Designing a minibinder for a flavodoxin family protein

The target is a flavodoxin family protein from Desulfomicrobiaceae.

Target sequence: MELVLSLSPHKGGTTETLAAAVAGMRQARCLFLRDFHITPCRGCGACRQGVCPLAAGDDAEALFARVAAASRLIMVAPVYFYHVPALAKAWIDRAQTRYWSGPPAVASKPAAALLVAGRPRGEELFSGIVRTLRFFLPYLGFALGPVVGLRGVEGPGDLDACVWEAVRGGLAAWPHPEGG

Starting binder sequence: GDDDDDDSGYVYVVKYRVPNDDDDDDDDDDYRYKIFEVYFWNEKAAKTYMEQLKESKPDAKIKLYKIQ

Every structure and every effect on binding described here comes from computation, and none from experiment.

Would E37D help or hurt the interaction with the target? In the starting design, our first reference, binder E37 sits on the second strand. It packs against target F126 and G149, forms a backbone hydrogen bond with G149 and makes a salt bridge with R151. The prediction is that it helps. D37 gives up the packing on G149 but keeps the rest. Aspartate is one carbon shorter, so it may hold the same charge near the arginine with less flexibility. The E37D design becomes the reference.

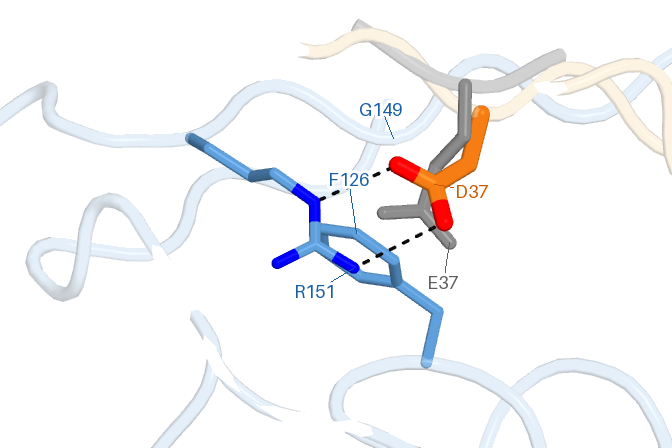
E37D beside target F126, G149 and R151, with the old side chain in gray, the new one in orange and target residues in blue. Dashes in these pictures mark polar contacts in a single prediction; some don't hold up in repeat predictions, and the text doesn't count them.

Does Y10A, at a binder loop residue that only grazes target R134, leave binding intact? Yes, predicted binding is essentially untouched. A10 still grazes R134, and the backbone of binder S8 gains a hydrogen bond to that arginine. The ring seems to contribute little, and the reference stays as it is.

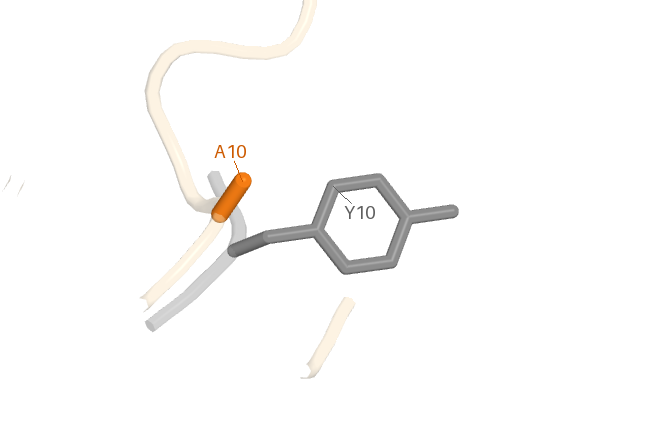
The binder substitution Y10A, with no target residue near enough to be drawn.

What is the likely effect of V18Y, on the binder's first strand, where valine makes faint contact with target C162? A loss in predicted binding. Y18 packs on C162, while binder K34 stops doing so. The large ring may crowd this spot, trading one contact for another at some cost in fit. V18 stays.

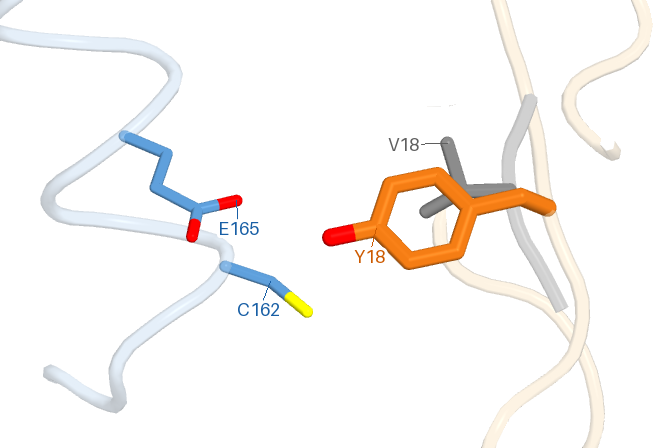
V18Y with target C162 and E165.

Would F36Y be a gain or a loss for binding? Binder F36, on the second strand, rests against target L150, C162, V163 and A166. It is a predicted loss. Y36 touches the same residues, though binder K34 loses its packing on C162. Tyrosine differs only by a hydroxyl, and this largely nonpolar patch probably offers that polar group little in return for the water it sheds. F36 is retained.

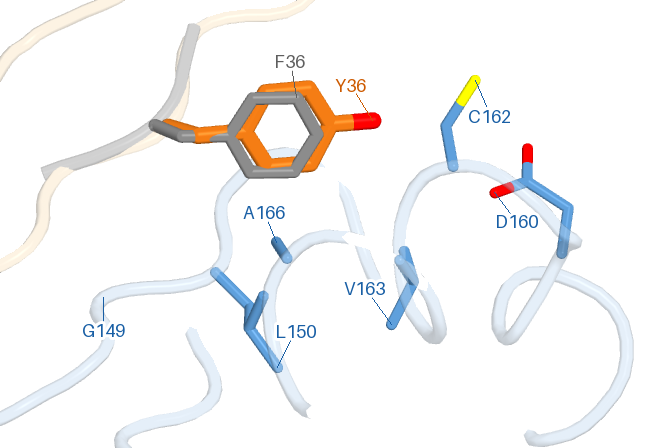
F36Y among target G149, L150, D160, C162, V163 and A166.

Is D30E a gain, a loss or neutral? Binder D30 lies in a loop and holds target R121 through a salt bridge and a backbone hydrogen bond. It is computed to be neutral. E30 keeps the hydrogen bond and packs on target P120, but its salt bridge goes, as does one between binder K15 and target E123. The new packing may offset those losses. The reference is unchanged.

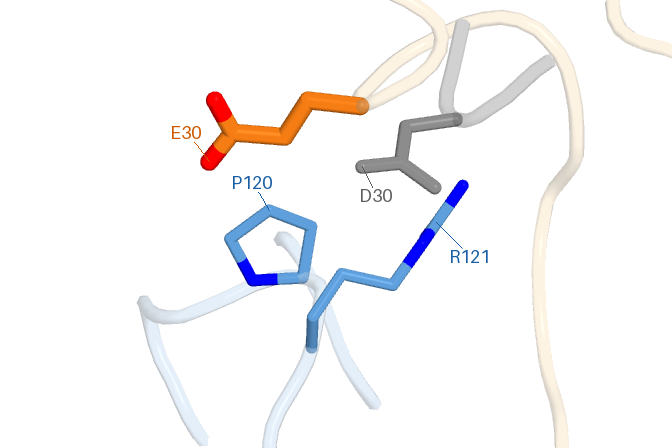
D30E next to target P120 and R121.

What about binding with F36A, which removes the binder ring lying on target L150, C162, V163 and A166? It is predicted to suffer. A36 only brushes target G149, L150 and A166. Binder K15 and I35 gain hydrogen bonds to the target backbone at E123 and R151, respectively, but binder D30, Y33 and I35 lose contacts with target R121. A methyl group is probably too small to cover the patch, and the interface seems to shift in response. The substitution is dropped.

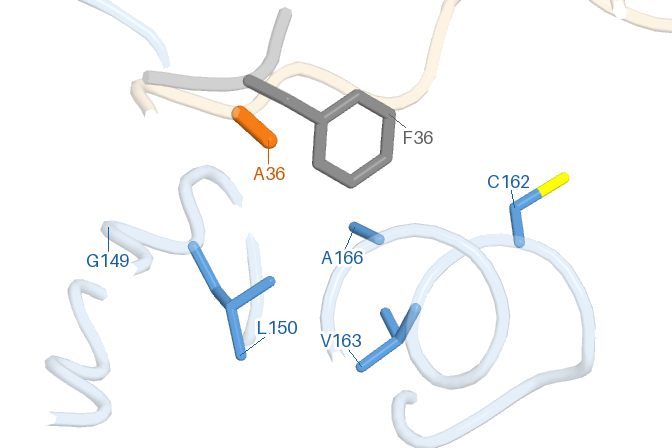
F36A with target G149, L150, C162, V163 and A166.

Would F36L, putting a branched nonpolar side chain on that same target patch, help or hurt? It is predicted to hurt badly. The modelled complex has no reliable arrangement, so there are no new contacts to interpret, and it is unclear why leucine fares worse than alanine. Together, the variants suggest that the site needs phenylalanine's flat, nonpolar ring, and that being hydrophobic is not enough. F36 remains.

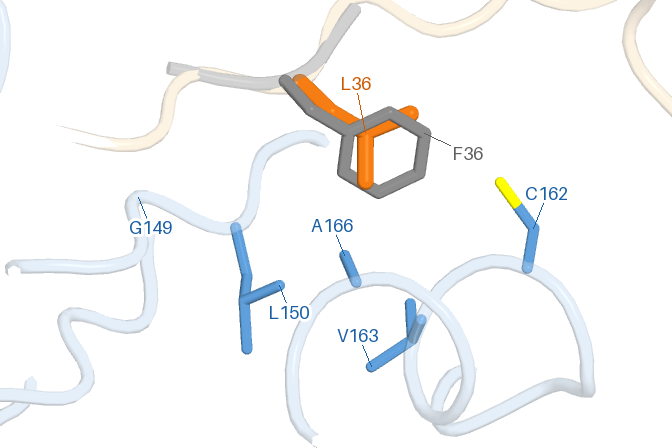
F36L with target G149, L150, C162, V163 and A166.

Does Y16H leave binding intact? Binder Y16 is on the first strand and lightly touches target A166. No, it impairs predicted binding. H16 has no lasting contact with the target, and binder K34 comes away from target C162. These small changes do not clearly explain the loss, although a more polar ring might sit poorly near the neighboring F36. The reference keeps Y16.

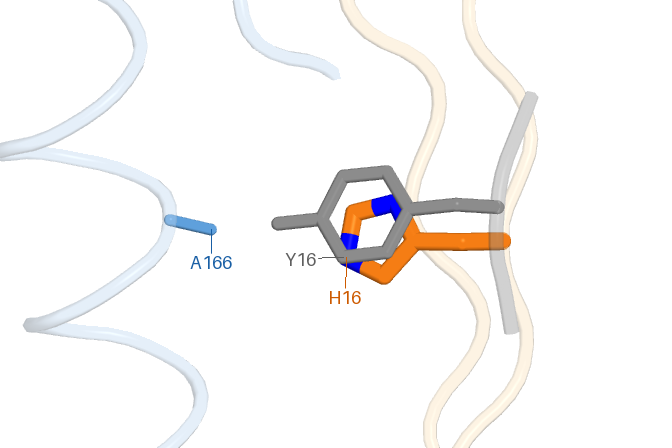
Y16H near target A166.

What is the likely effect of W41M? Binder W41, in the loop after the second strand, packs on target V130, R134, L144 and G145 and hydrogen bonds to the backbone of the last two. A gain in binding is predicted. M41 keeps the packing on V130, R134 and L144, but loses the G145 contact and the hydrogen bonds. The backbone of binder Y10 gains a hydrogen bond to target R134, while binder K34 leaves target C162.

Flexible methionine may settle into this site more easily than a rigid indole. Notice that the K34 contact also disappeared in several unfavorable steps, so its loss alone is a poor guide to the outcome. W41M joins E37D in the reference.

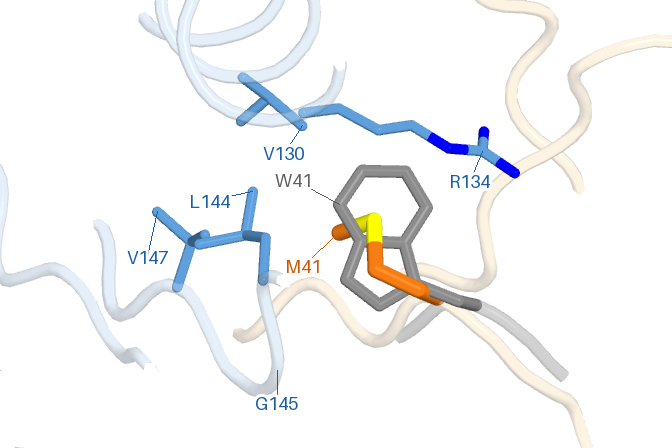
W41M among target V130, R134, L144, G145 and V147.

Would Y16V, replacing the binder tyrosine that skims target A166, be a gain or a loss? Neither one, by the prediction. V16 makes no steady target contact. Binder K34 and K57 gain packing on target C162 and E165, respectively, while binder F36 loses it on target L150, C162 and V163. The contacts do not explain why this evens out. Position 16 apparently can do without a ring, and valine, nonpolar and well suited to strands, may fit where histidine does not. The reference stands.

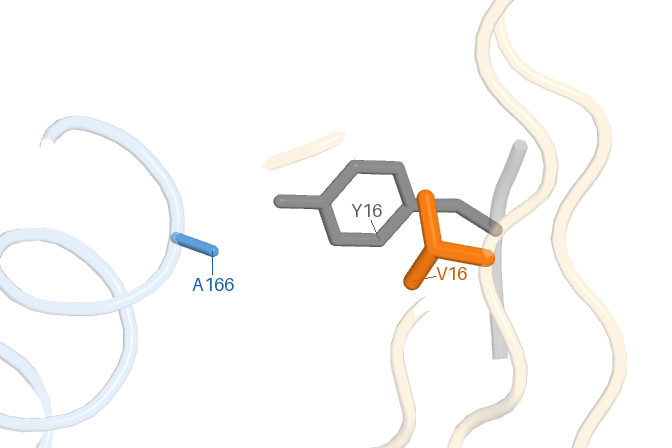
Y16V near target A166.

Is G9L a gain, a loss or neutral? Binder G9 is a loop residue whose backbone hydrogen bonds to target R134. The predicted effect is neutral. L9 loses that bond and finds no stable contact in its place, which suggests that the bond is dispensable. The substitution is not carried forward.

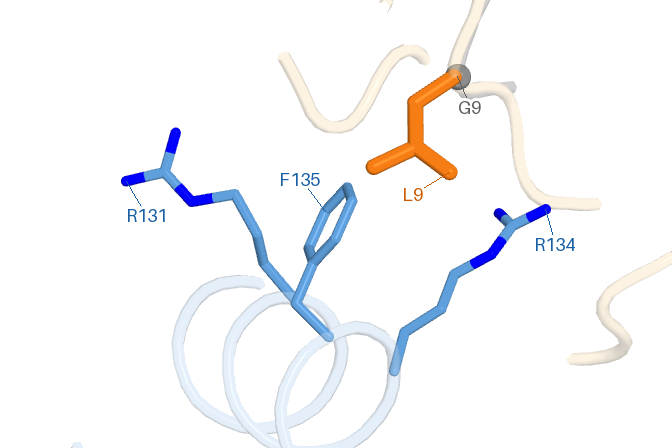
G9L with target R131, R134 and F135.

How does binding fare with V18P? In the current reference, binder V18 packs on target C162. It is predicted to weaken. P18 has no steady target contact, binder D30 and Y33 lose their backbone hydrogen bonds to target R121, and binder K15 moves away from target R151. Proline lacks a backbone NH and restricts the chain, so it may distort the strand and the loop beyond it. With tyrosine also unfavorable, this position seems to suit a compact, strand-friendly residue, and V18 stays.

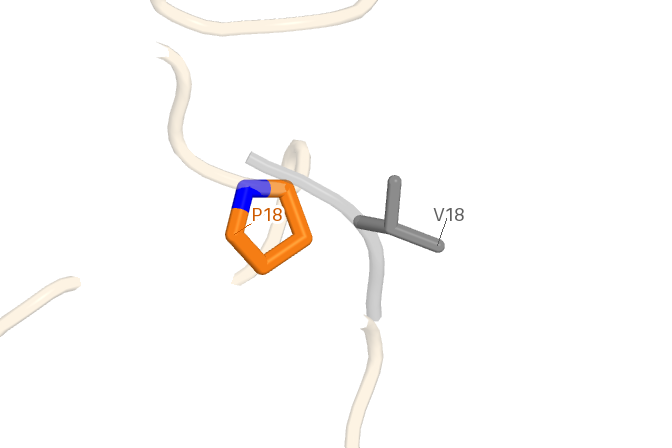
V18P with the old binder laid onto the new pose and no target residue close enough to be drawn.

Would Q52S help or hurt? Binder Q52 sits on the helix and just reaches target G169. It is expected to help. S52 makes no lasting target contact, but binder K57 gains packing on target E165. A shorter side chain may let the binder's helix settle better against the target's, though the contacts give only thin evidence for this. Q52S is added to the reference.

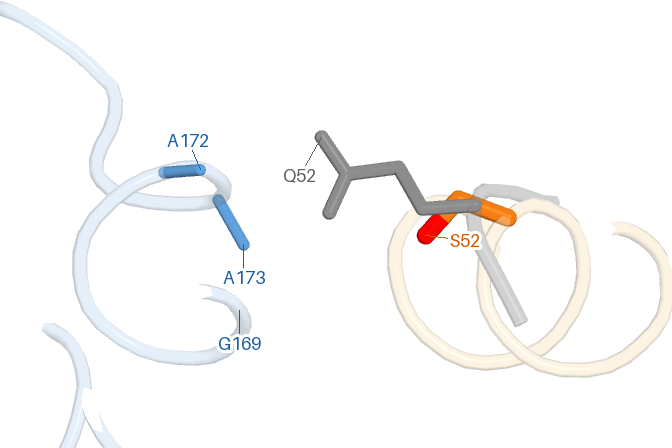
Q52S opposite target G169, A172 and A173.

Does K15R leave binding intact? Binder K15, on the first strand, forms a salt bridge with target E123 and lies near the like charge of target R151. Yes, predicted binding hardly moves. R15 keeps both relationships, while binder D37 loses its packing on target F126. Either positive residue presumably brings the same mix of attraction and repulsion, and the reference keeps lysine.

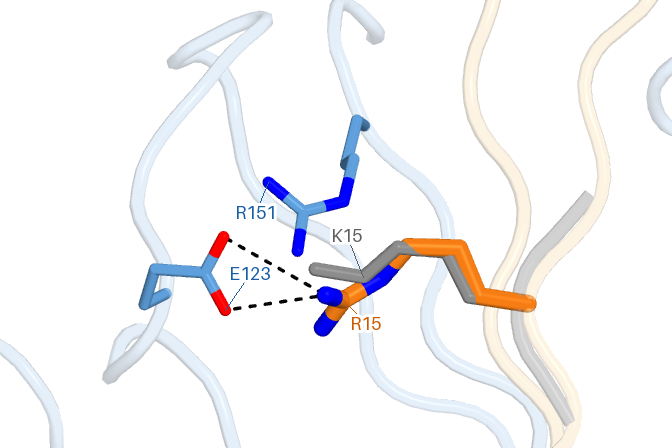
K15R with target E123 and R151.

What is the likely effect of D3N, in the binder's acidic N-terminal stretch, where D3 has no steady target contact? No real change is predicted. N3 is no more engaged than D3, so the charge probably matters little here. The reference is unchanged.

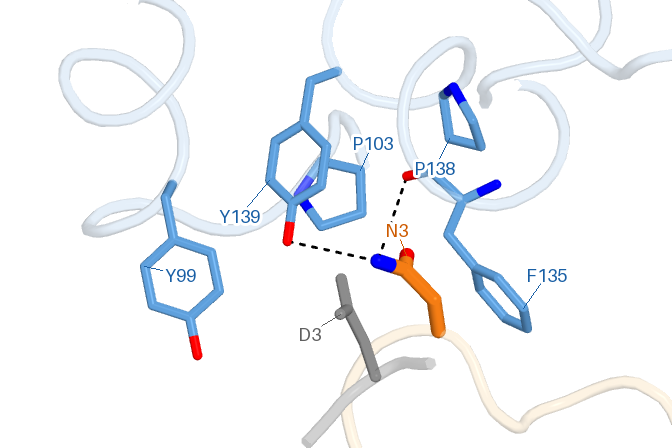
D3N with target Y99, P103, F135, P138 and Y139.

Would Y49M be a gain or a loss? Binder Y49 extends from the helix to pack on target G169 and A173. Neither, in the computed result. M49 packs on target G169 and G170 instead. Binder M41 trades target V130 for G145, and binder K57 loses its packing on target E165. Small target residues leave a shallow surface that either side chain can plausibly cover. Y49 stays.

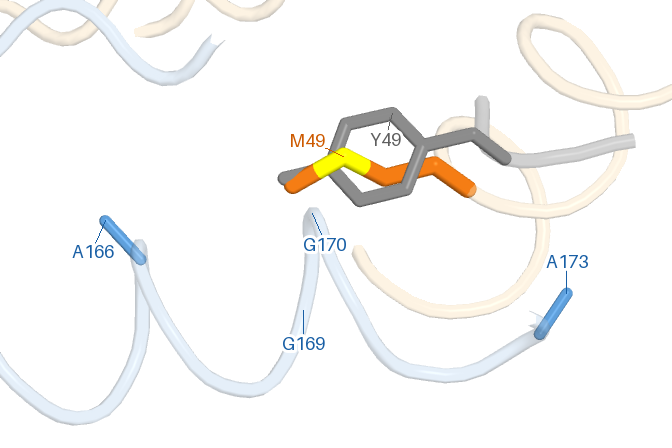
Y49M against target A166, G169, G170 and A173.

Is K57M a gain, a loss or neutral? Binder K57, in the loop after the helix, packs on target E165 and forms a salt bridge with it. It is predicted to be neutral. Uncharged M57 cannot form the bridge and only brushes E165. Salt bridges exposed to water often add little, which may be the case here. The reference retains K57.

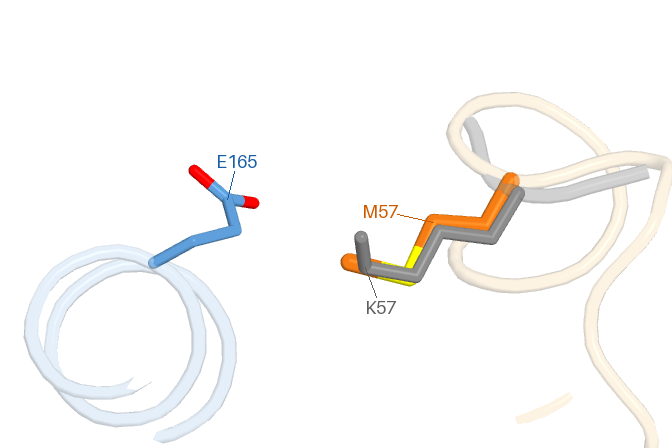
K57M beside target E165.

What does D23A do to binding, given that binder D23 lies in an acidic loop with no persistent target contact? It has no appreciable predicted effect. A23 also stays clear of the target, and the backbone of binder G9 gains a hydrogen bond to target R134. This loop position seems too remote to matter, and the substitution is not kept.

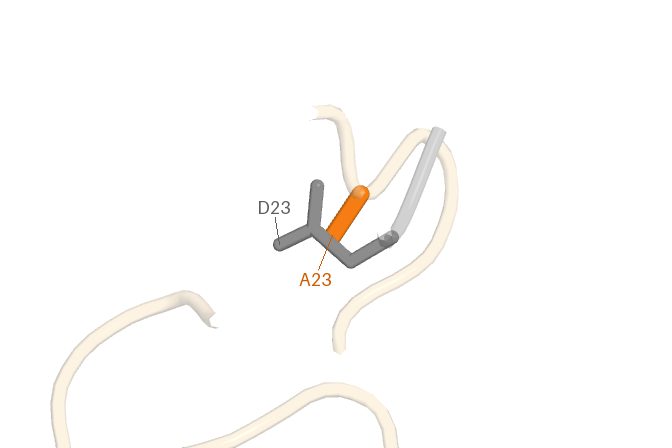
The binder substitution D23A, with no target residue near enough to be drawn.

The best design overall carries E37D, W41M and Q52S. Its predicted binding is far better than that of the start, and its interface is modelled with confidence.

Final binder sequence: GDDDDDDSGYVYVVKYRVPNDDDDDDDDDDYRYKIFDVYFMNEKAAKTYMESLKESKPDAKIKLYKIQ

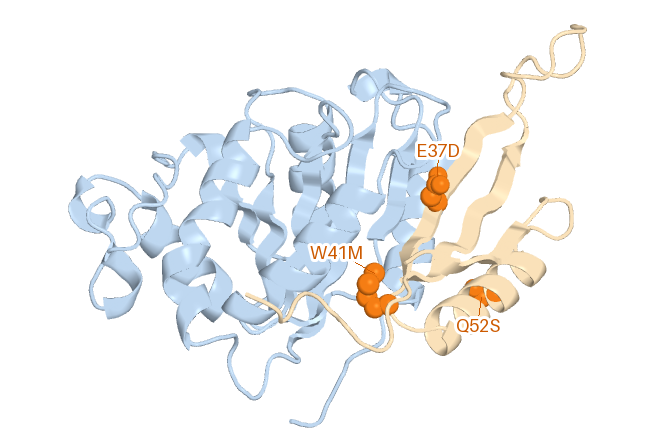
The whole final complex, with the target in pale blue, the binder in pale orange and the side chains that differ from the start as orange spheres.

The predictions favor a binder whose second strand pairs with the target's strand, through backbone hydrogen bonds from binder D37 to target G149 and from binder Y39 to target V147. Binder I35, V38, Y39 and F40 supply packing along this stretch, though none was varied. The most demanding position tested is binder 36, where phenylalanine covers target L150, C162, V163 and A166 and is preferred over tyrosine, alanine and especially leucine.

Around that core, the predictions favor a short acidic side chain at binder 37 facing target R151, a flexible nonpolar one at 41 against target V130, R134 and L144, and a small one at 52 near target G169. Each is smaller than the residue it replaces. Binder 49 accepts tyrosine or methionine, and 15 accepts lysine or arginine. The salt bridges of binder D30 and K57, and the loop side chains at 3, 9, 10 and 23, appear to allow more freedom. What the predictions advise against is replacing binder F36, putting a bulky ring or proline at 18, or placing histidine at 16.